Mutating a minibinder against a DUF3849 domain-containing protein

The target was a DUF3849 domain-containing protein from an uncultured Oscillibacter species.

Target sequence: MNQVPYEKTRAIPLYPENARYAKTHSEIDLFRASQKANIACRDAIDAAIWTGFDGMHLPETVAKNVLAEFGPERVSHVLAATLLDKLADERISDHNLVWAKSVPMFDTGTRHYDYAIQSHPVKLDEFVTLVRKELAAEKERQSQKPSIKGRLAKNPAPGGRPKDKAHDAGAR

The starting design was a minibinder of 66 residues: SKYTLEELEENAKKELKKITKYAKKAYKKAKKGGKKAIKALKSILSELKWLQLAFAKILKNYAASQ

Co-folded model of the target and the binder:
């Protein structure tokens, strides 16, 4: 019983503002905790790409393991923040750049550079594709549950309620 | 390993040739000066080092697994 579960790392929410905002609102400790988690996530992604590259490809498990440790919101944020700085790099696929633009981004000012991924851009692009595949698979698994109670109960304000009948949702 | 040594070496040559081409372009631009061009060269040289070290590790692991 000596293992610390990953749930403690995932409990740290993304801080949605820059350091100046955090300071003026007495939230600098929340900003710093989120920044440390972003840096840890970047380091884990760089390590996963390094360790997982087999000379040809990345195995799908590298994306699953990072997502399990840091959660989909933080992983998506760190990846998108990196990719939006690489808009002119033709080694990043158009599909992944479009995805990165769709990730809800928060204003971190220039501090997002502290957690920019430093892996080779082609391997980074492959990793993003694997993360997107796992996010889509997890969304598909969620849509096959009897209800969407967790998402709807926690986010009632957004209008776009999913249909209760799930035959099209099961296909997605 | 699920790949032969020949497959791994051939892919390594291909990937290193591609990044070497980018590095030559970045070097020519950086010789003309400018902070942006020098930063781009440093980034691409770091990427080249990453690939060289990655393939050295992979070929070493292949040899150890035989």
């Amino acid at each position: 019983m000596n293992q610390v579960p990953y749930e403690k790392t995932r409990a740290i929410p993304l801080y949605p503002e820059n350091a100046r905002y955090a300071k003026t609102h007495s939230e600098i400790d929340l900003f710093r905790a989120s920044q440390k988690a972003n840096i840890a996530c970047r380091d884990a992604i760089d390590a996963a790409i390094w360790t997982g590259f087999d000379g040809m490809h990345l195995p799908e498990t590298v994306a699953k393991n990072v997502l399990a440790e840091f959660g989909p919101e933080r992983v998506s944020h760190v990846l998108a923040a990196t990719l939006l700085d690489k808009l002119a790099d033709e080694r990043i696929s158009d599909h992944n750049l479009v995805w990165a633009k769709s990730v809800p981004m928060f204003d971190t000012g220039t501090r997002h550079y502290d957690y920019a991924i430093q892996s080779h851009p082609v391997k980074l692009d492959e990793f993003v594709t694997l993360v997107r595949k796992e996010l889509a698979a997890e969304k598909e698994r969620q849509s096959q549950k009897p209800s969407i109670k967790g998402r709807l109960a926690k986010n009632p304000a957004p209008g776009g309620r999913p249909k209760d009948k799930a035959h099209d949702a099961g296909a997605r | 390993s699920k790949y032969t040594l020949e497959e791994l070496e051939e892919n390594a040559k291909k990937e290193l040739k591609k990044i070497t081409k980018y590095a030559k372009k970045a070097y020519k631009k950086a010789k003309k000066g400018g902070k942006k061009a020098i930063k781009a060269l440093k980034s691409i040289l770091s990427e080249l080092k990453w690939l060289q070290l990655a393939f050295a590790k992979i070929l070493k692991n292949y040899a150890a697994s035989q």

The site on the target combined a helix bearing Ile49 and Trp50, the following loop from Phe53 to His57, a second loop from Asp89 to Arg91, and the stretch from Ser119 to Lys123, where a loop entered another helix. The binder met it with two helices and a short N-terminal loop. Every structure and every effect on binding described here was computed, and none was measured.

Each step introduced one or two mutations into the template, meaning the best design so far, and was judged against it. The starting design was the first template.

The first step changed Ile58 to Tyr in the binder's second helix, and was predicted to be very harmful. Isoleucine had rested against the target's Phe53, Asp54 and Gly55, whereas tyrosine lay against Gly55 and Met56 in a shifted pose. The binder's Lys57 gained a hydrogen bond to the target backbone, but its Trp50, Ala54 and Phe55 all lost some packing. The large ring probably could not fit so close to the loop without displacing its neighbors.

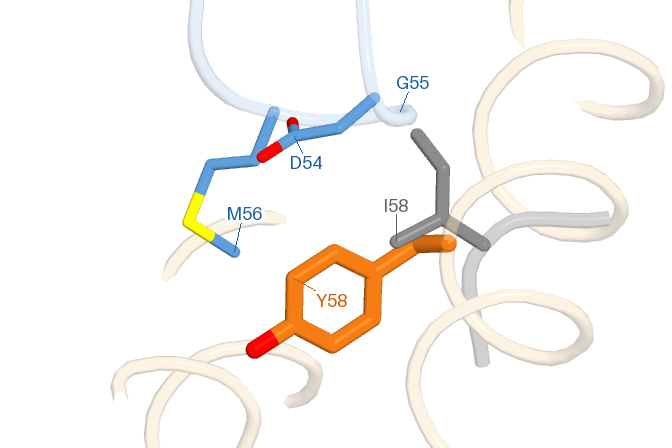
Ile58 to Tyr, with the old binder laid onto the new pose, the old side chain in gray, the new one in orange, and the target's Asp54, Gly55 and Met56 in blue. The close-ups each come from a single predicted structure, whose polar contacts are dashed; the text counts only contacts that most of the models share.

Next, Glu47 to Met was paired with Phe55 to Leu, and the variant underperformed badly in silico. In the template's second helix, Glu47 formed a salt bridge with the target's Arg91 and touched Pro121, while Phe55 covered the target's Phe53 and Gly55. Methionine has no charge to offer arginine, and leucine lacks a flat aromatic face. The variant could not be placed reliably on the target, and the blame could not be divided between the mutations.

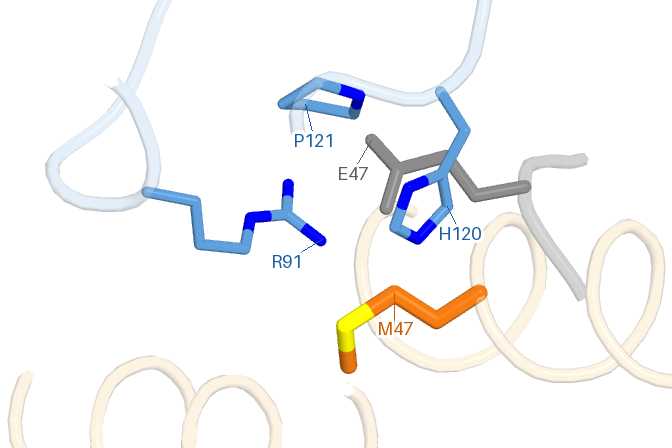
Glu47 to Met, with the target's Arg91, His120 and Pro121.

Combining Glu15 to Lys with Phe55 to Leu was predicted to destabilize the complex severely. Glu15, in the binder's first helix, had formed a salt bridge with the target's Lys123, so lysine would bring like charges together there. The ring at binder position 55 was missing too. Either change might explain why no dependable binding geometry emerged.

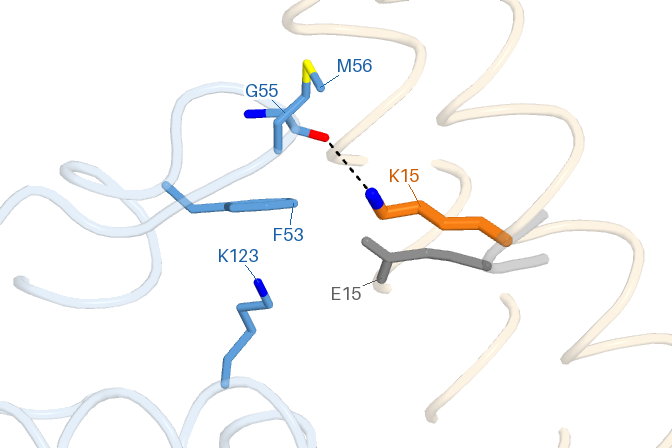
Glu15 to Lys, with the target's Phe53, Gly55, Met56 and Lys123.

Glu15 to Asp, made alone, also fell far short of the template in silico. Aspartate keeps the negative charge but is one methylene shorter, and it favors helices less. With the pose uncertain, the cause could only be inferred, but the bridge to the target's Lys123 may have needed glutamate's reach as well as its charge.

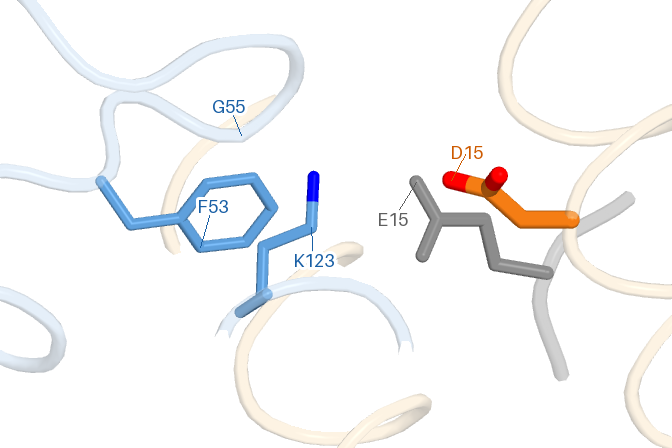
Glu15 to Asp, with the target's Phe53, Gly55 and Lys123.

The mutation Asn11 to Met, in the first helix, was predicted to do great harm. Asparagine had hydrogen bonded to the backbone of the target's Gly55 while leaning on Met56. Glycine has no side chain, so its backbone is open to a small polar partner. Methionine cannot replace that amide, which may be why the modelled binder found no clear position.

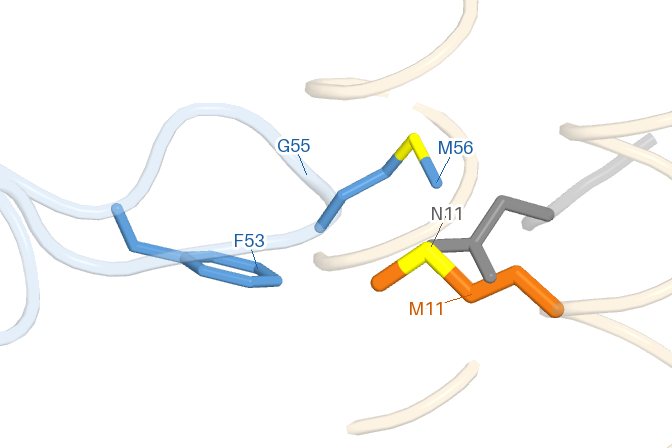
Asn11 to Met, with the target's Phe53, Gly55 and Met56.

In the binder's N-terminal loop, Tyr3 to Ile underperformed in silico. Tyrosine had packed against the target's Asp54 and Met56 and hydrogen bonded to Asp54. Isoleucine still touched both residues but could not form the bond. The missing hydroxyl, the smaller surface of the side chain, or both may have been responsible.

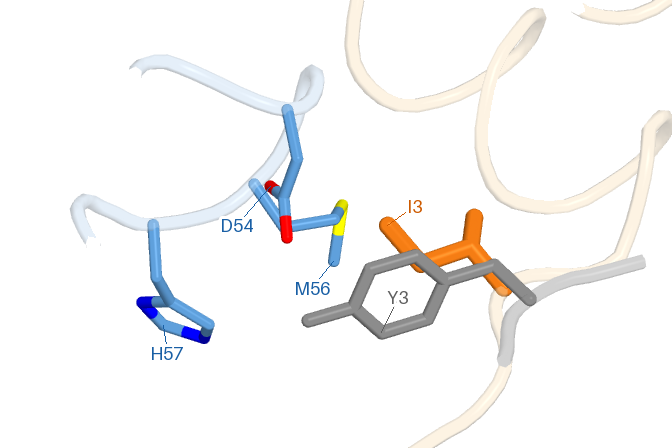
Tyr3 to Ile, with the target's Asp54, Met56 and His57.

At the same position, Tyr3 to Lys was predicted to destabilize the complex. A positive charge might seem a natural partner for the target's Asp54, but the lysine made no lasting contact with the target at all. Both the packing and the hydrogen bond were gone. A flexible, charged side chain on a terminal loop may simply have preferred the solvent.

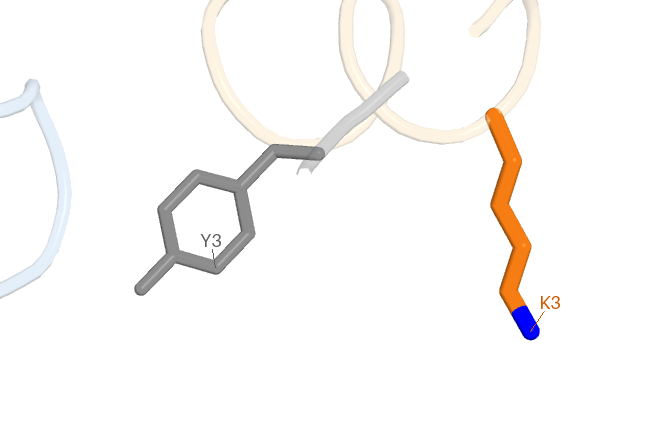
Tyr3 to Lys, with the old binder laid onto the new pose and no target residue near enough to be drawn.

The following step made Leu51 to Phe and Ala54 to Val in the second helix, a pair predicted to be harmful. Leucine had touched the target's His120, whereas phenylalanine found no stable partner. Valine kept alanine's contact with the target's Trp50 and also reached Phe53. Nearby, however, the binder's Trp50 lost the target's Phe53, and its Ile58 lost the target's Asp54. The added bulk seemed to disturb existing packing, though neither mutation was tested alone.

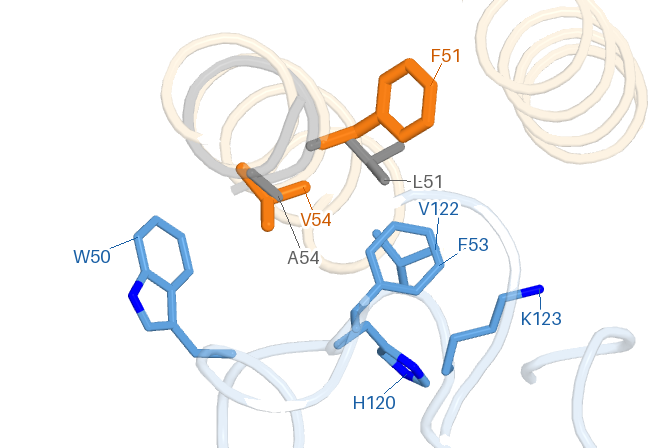
Ala54 to Val and Leu51 to Phe, with the target's Trp50, Phe53, His120, Val122 and Lys123.

With Glu7 to Tyr, in the first helix, the design underperformed by a wide margin in silico. The glutamate had only grazed the target's Met56, and an aromatic ring could in principle have extended that contact. Instead, the variant had no trustworthy pose. The original contacts did not explain so large an effect.

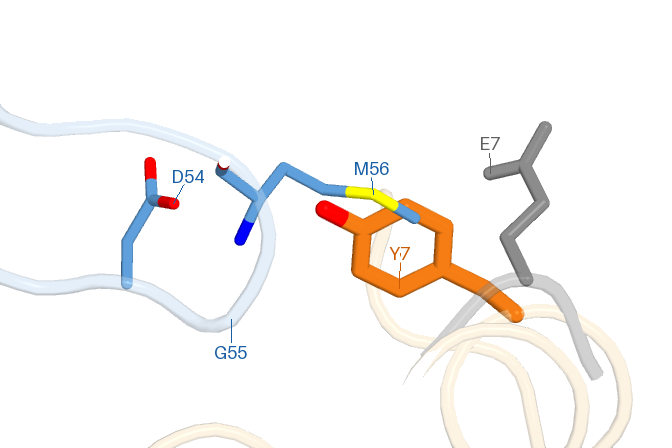
Glu7 to Tyr, with the variant laid onto the earlier design's pose beside the target's Asp54, Gly55 and Met56.

Tyr3 to Leu together with Ile58 to Arg was predicted to be strongly destabilizing. Both original residues had touched the target's Asp54, and although arginine can pair with aspartate, no convincing complex was modelled. Leucine lacked tyrosine's ring and hydroxyl, and arginine put a long, charged chain where a compact hydrophobic one had sat. Their separate effects remained unknown.

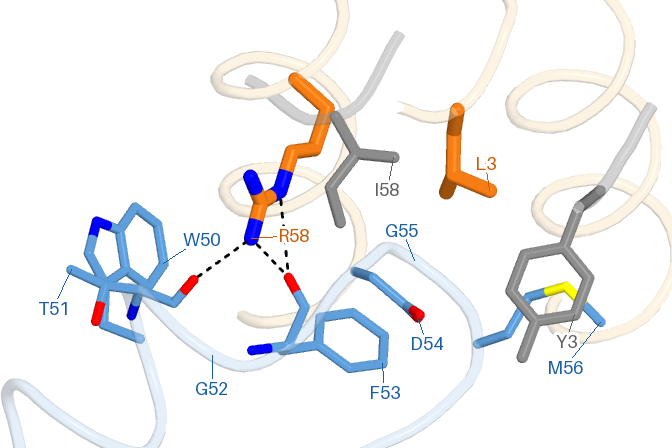
Ile58 to Arg and Tyr3 to Leu, with the target's residues from Trp50 to Met56.

A variant carrying Glu47 to Lys and Phe55 to Arg greatly underperformed in silico. The first mutation reversed the charge that had paired with the target's Arg91. The second put a charged group in place of the ring over the target's Phe53 and Gly55. Either could plausibly be costly, but the predicted arrangement was too uncertain to show new contacts.

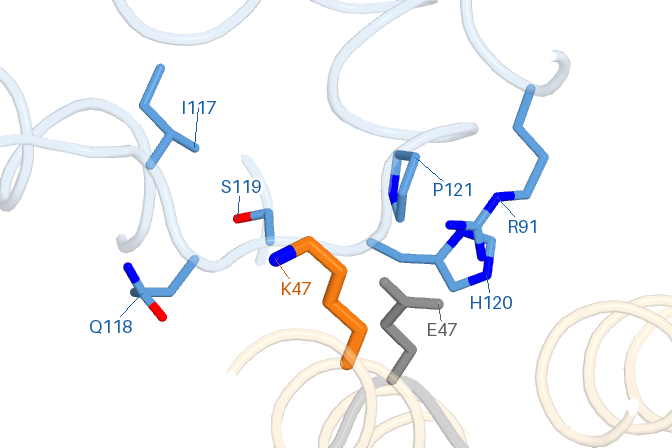
Glu47 to Lys, with the target's Arg91 and its residues from Ile117 to Pro121.

Lys57 to Arg and Ile58 to Val, neighbors in the second helix, together outperformed the template in silico. Lysine had packed against the target's Trp50 and hydrogen bonded to its backbone. Arginine kept these interactions and also bonded to the backbone of the target's Phe53, as its broad guanidinium group can serve several acceptors at once. The smaller valine stayed against the target's Asp54 and Gly55 but let go of Phe53, and the binder's Glu47 now lay near the like-charged Asp89 of the target. The new hydrogen bond was a plausible source of the gain, though the step did not isolate it. Both mutations were carried forward in a new template.

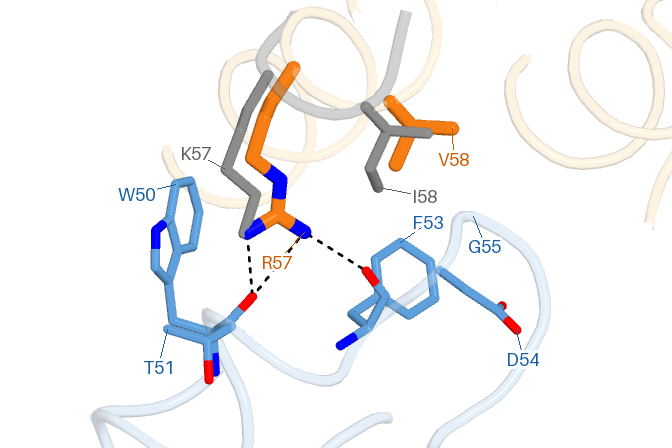
Ile58 to Val and Lys57 to Arg, with the target's Trp50, Thr51, Phe53, Asp54 and Gly55.

On this template, Tyr3 to Phe with Val58 to Ile was predicted to be harmful. Phenylalanine kept the packing against the target's Asp54 and Met56 but lacked the hydroxyl that had bonded to Asp54. The restored isoleucine regained the target's Phe53 and gave up Gly55. Elsewhere, the binder's Leu51 left the target's His120, and its Glu47 no longer sat close to Asp89. The result agreed with a preference for tyrosine at position 3, but the reversion at 58 could also have contributed.

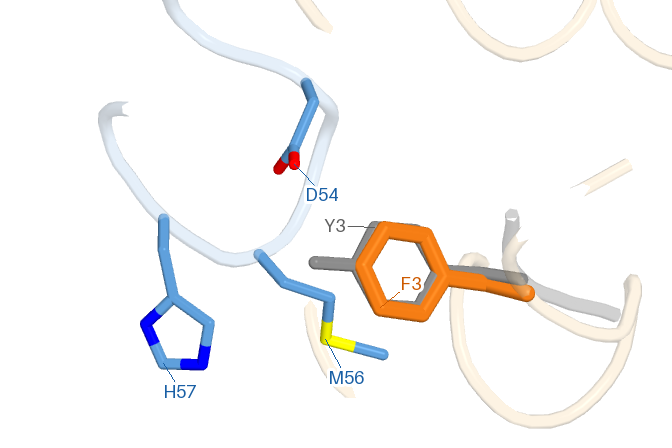
Tyr3 to Phe, with the target's Asp54, Met56 and His57.

Changing Glu47 to Lys and Phe55 to Gln was predicted to destabilize the complex greatly. Lysine lost the salt bridge to the target's Arg91. It hydrogen bonded to the backbone of the target's Gln118 and touched His120 and Pro121, but came close to the positive Lys86. Glutamine kept contact with the target's Phe53 and lost Gly55. Gains elsewhere, including a salt bridge from the binder's Lys2 to the target's Asp54, did not compensate, so new contacts alone were a poor guide to the outcome.

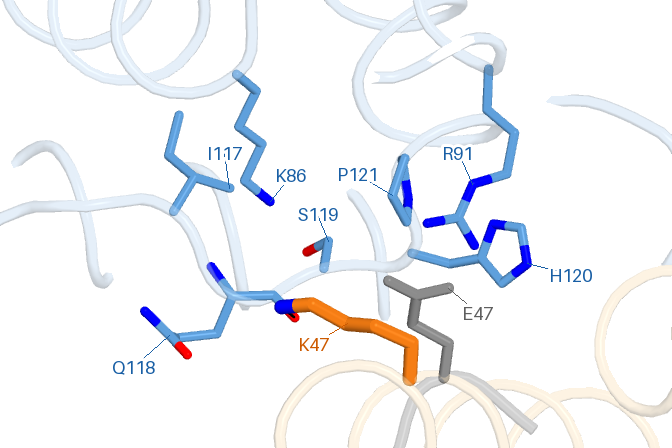
Glu47 to Lys, with the target's Lys86, Arg91 and residues from Ile117 to Pro121.

Tyr22 to Leu, combined with Glu47 to Gln, was predicted to be harmless but no improvement. In the first helix, tyrosine had lain against the target's Glu90 and Arg91, and leucine kept only Arg91. Glutamine replaced the salt bridge to Arg91 with a hydrogen bond, touched the target's His120 as well as Pro121, and removed the like-charge pairing with Asp89. These changes may have balanced out. A negative charge at binder position 47 was evidently dispensable here, which cast some suspicion on the loss of Phe55 in the earlier pairs. The template was kept.

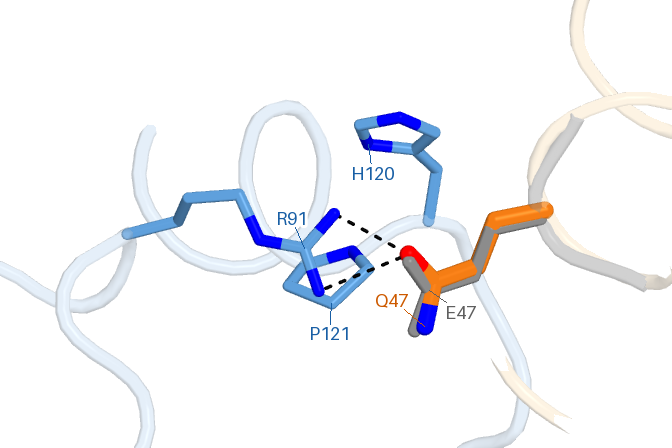
Glu47 to Gln, with the target's Arg91, His120 and Pro121.

Ile19 to Glu, in the first helix, was predicted to stabilize the complex. Isoleucine had only brushed the target's Arg91 and His120. Glutamate formed a salt bridge with Arg91, and both hydrogen bonded to His120 and packed against it, so a carboxylate appeared to suit this polar patch much as its chemistry would suggest. The binder's Trp50 also reached the target's Ser119, and Val58 reached the target's Phe53. The binder's Tyr3 lost its hydrogen bond to the target's Asp54, so that bond was not essential. This variant became the template.

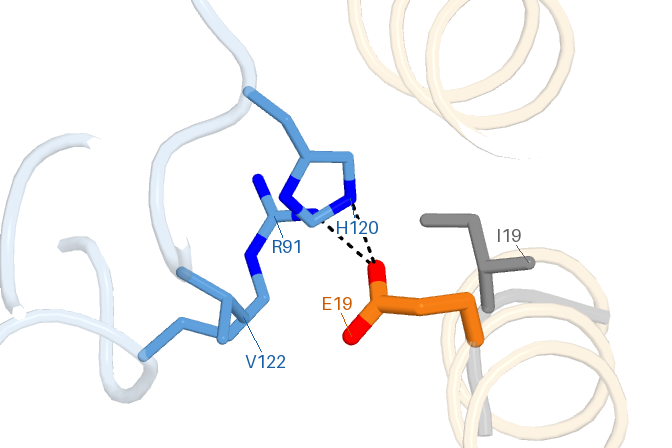
Ile19 to Glu, with the target's Arg91, His120 and Val122.

Ala54 to Phe, in the second helix, performed about as well as the template in silico. Alanine had touched the target's Trp50 and Phe53, and the ring extended this to Ile49 and Lys123. In exchange, the binder's Trp50 lost the target's Ile49, its Leu53 lost the target's Trp50, and its Phe55 lost the target's Gly55. The larger residue seemed to redistribute packing rather than add to it, and alanine was retained.

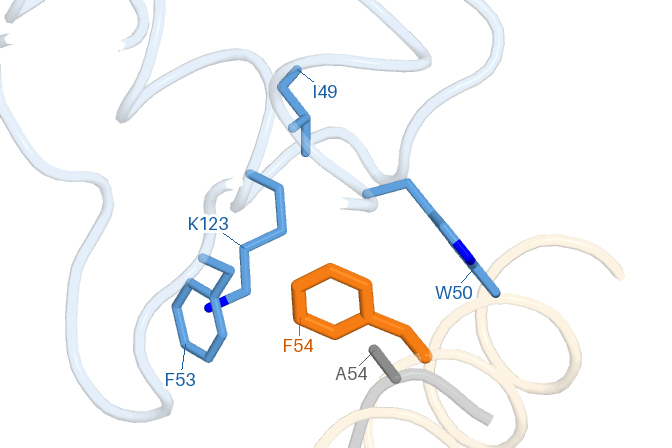
Ala54 to Phe, with the target's Ile49, Trp50, Phe53 and Lys123.

The best design overall carried Ile19 to Glu, Lys57 to Arg and Ile58 to Val. It far outperformed the starting design in silico, and its interface was predicted with confidence.

Final sequence: SKYTLEELEENAKKELKKETKYAKKAYKKAKKGGKKAIKALKSILSELKWLQLAFARVLKNYAASQ

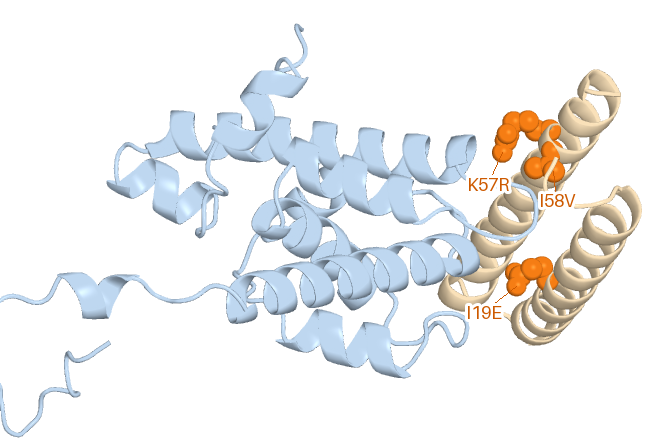
The whole final complex, with the target in pale blue, the binder in pale orange, and the side chains that differ from the start as orange spheres.

The predictions favored a binder that covered the target's Ile49, Trp50, Phe53 and Gly55 with closely fitted nonpolar side chains. The binder's Trp50, Leu53, Ala54, Phe55 and Val58 supplied these, with Leu8 alongside. Position 58 suited a compact branched residue, and extra bulk at 54 brought no benefit. Every variant lacking Phe55 did very poorly, although each carried a second mutation. Around this core, the predictions favored Asn11 and Arg57 as hydrogen-bond partners for the target's exposed backbone, and tyrosine at position 3 beside the target's Met56.

On the basic side of the site, they favored glutamate at binder position 15 for the target's Lys123, and at 19 for its Arg91 and His120. Position 47 accepted glutamate or glutamine facing Arg91, and in the final model the binder's Tyr22 and Lys25 met the target's Asp89 and Glu90. The predictions argued against shortening Glu15, exchanging Asn11 for methionine, or placing tyrosine at 7 or 58. With less certainty, since these came only in pairs, they also disfavored positive charges at binder positions 15, 47, 55 and 58.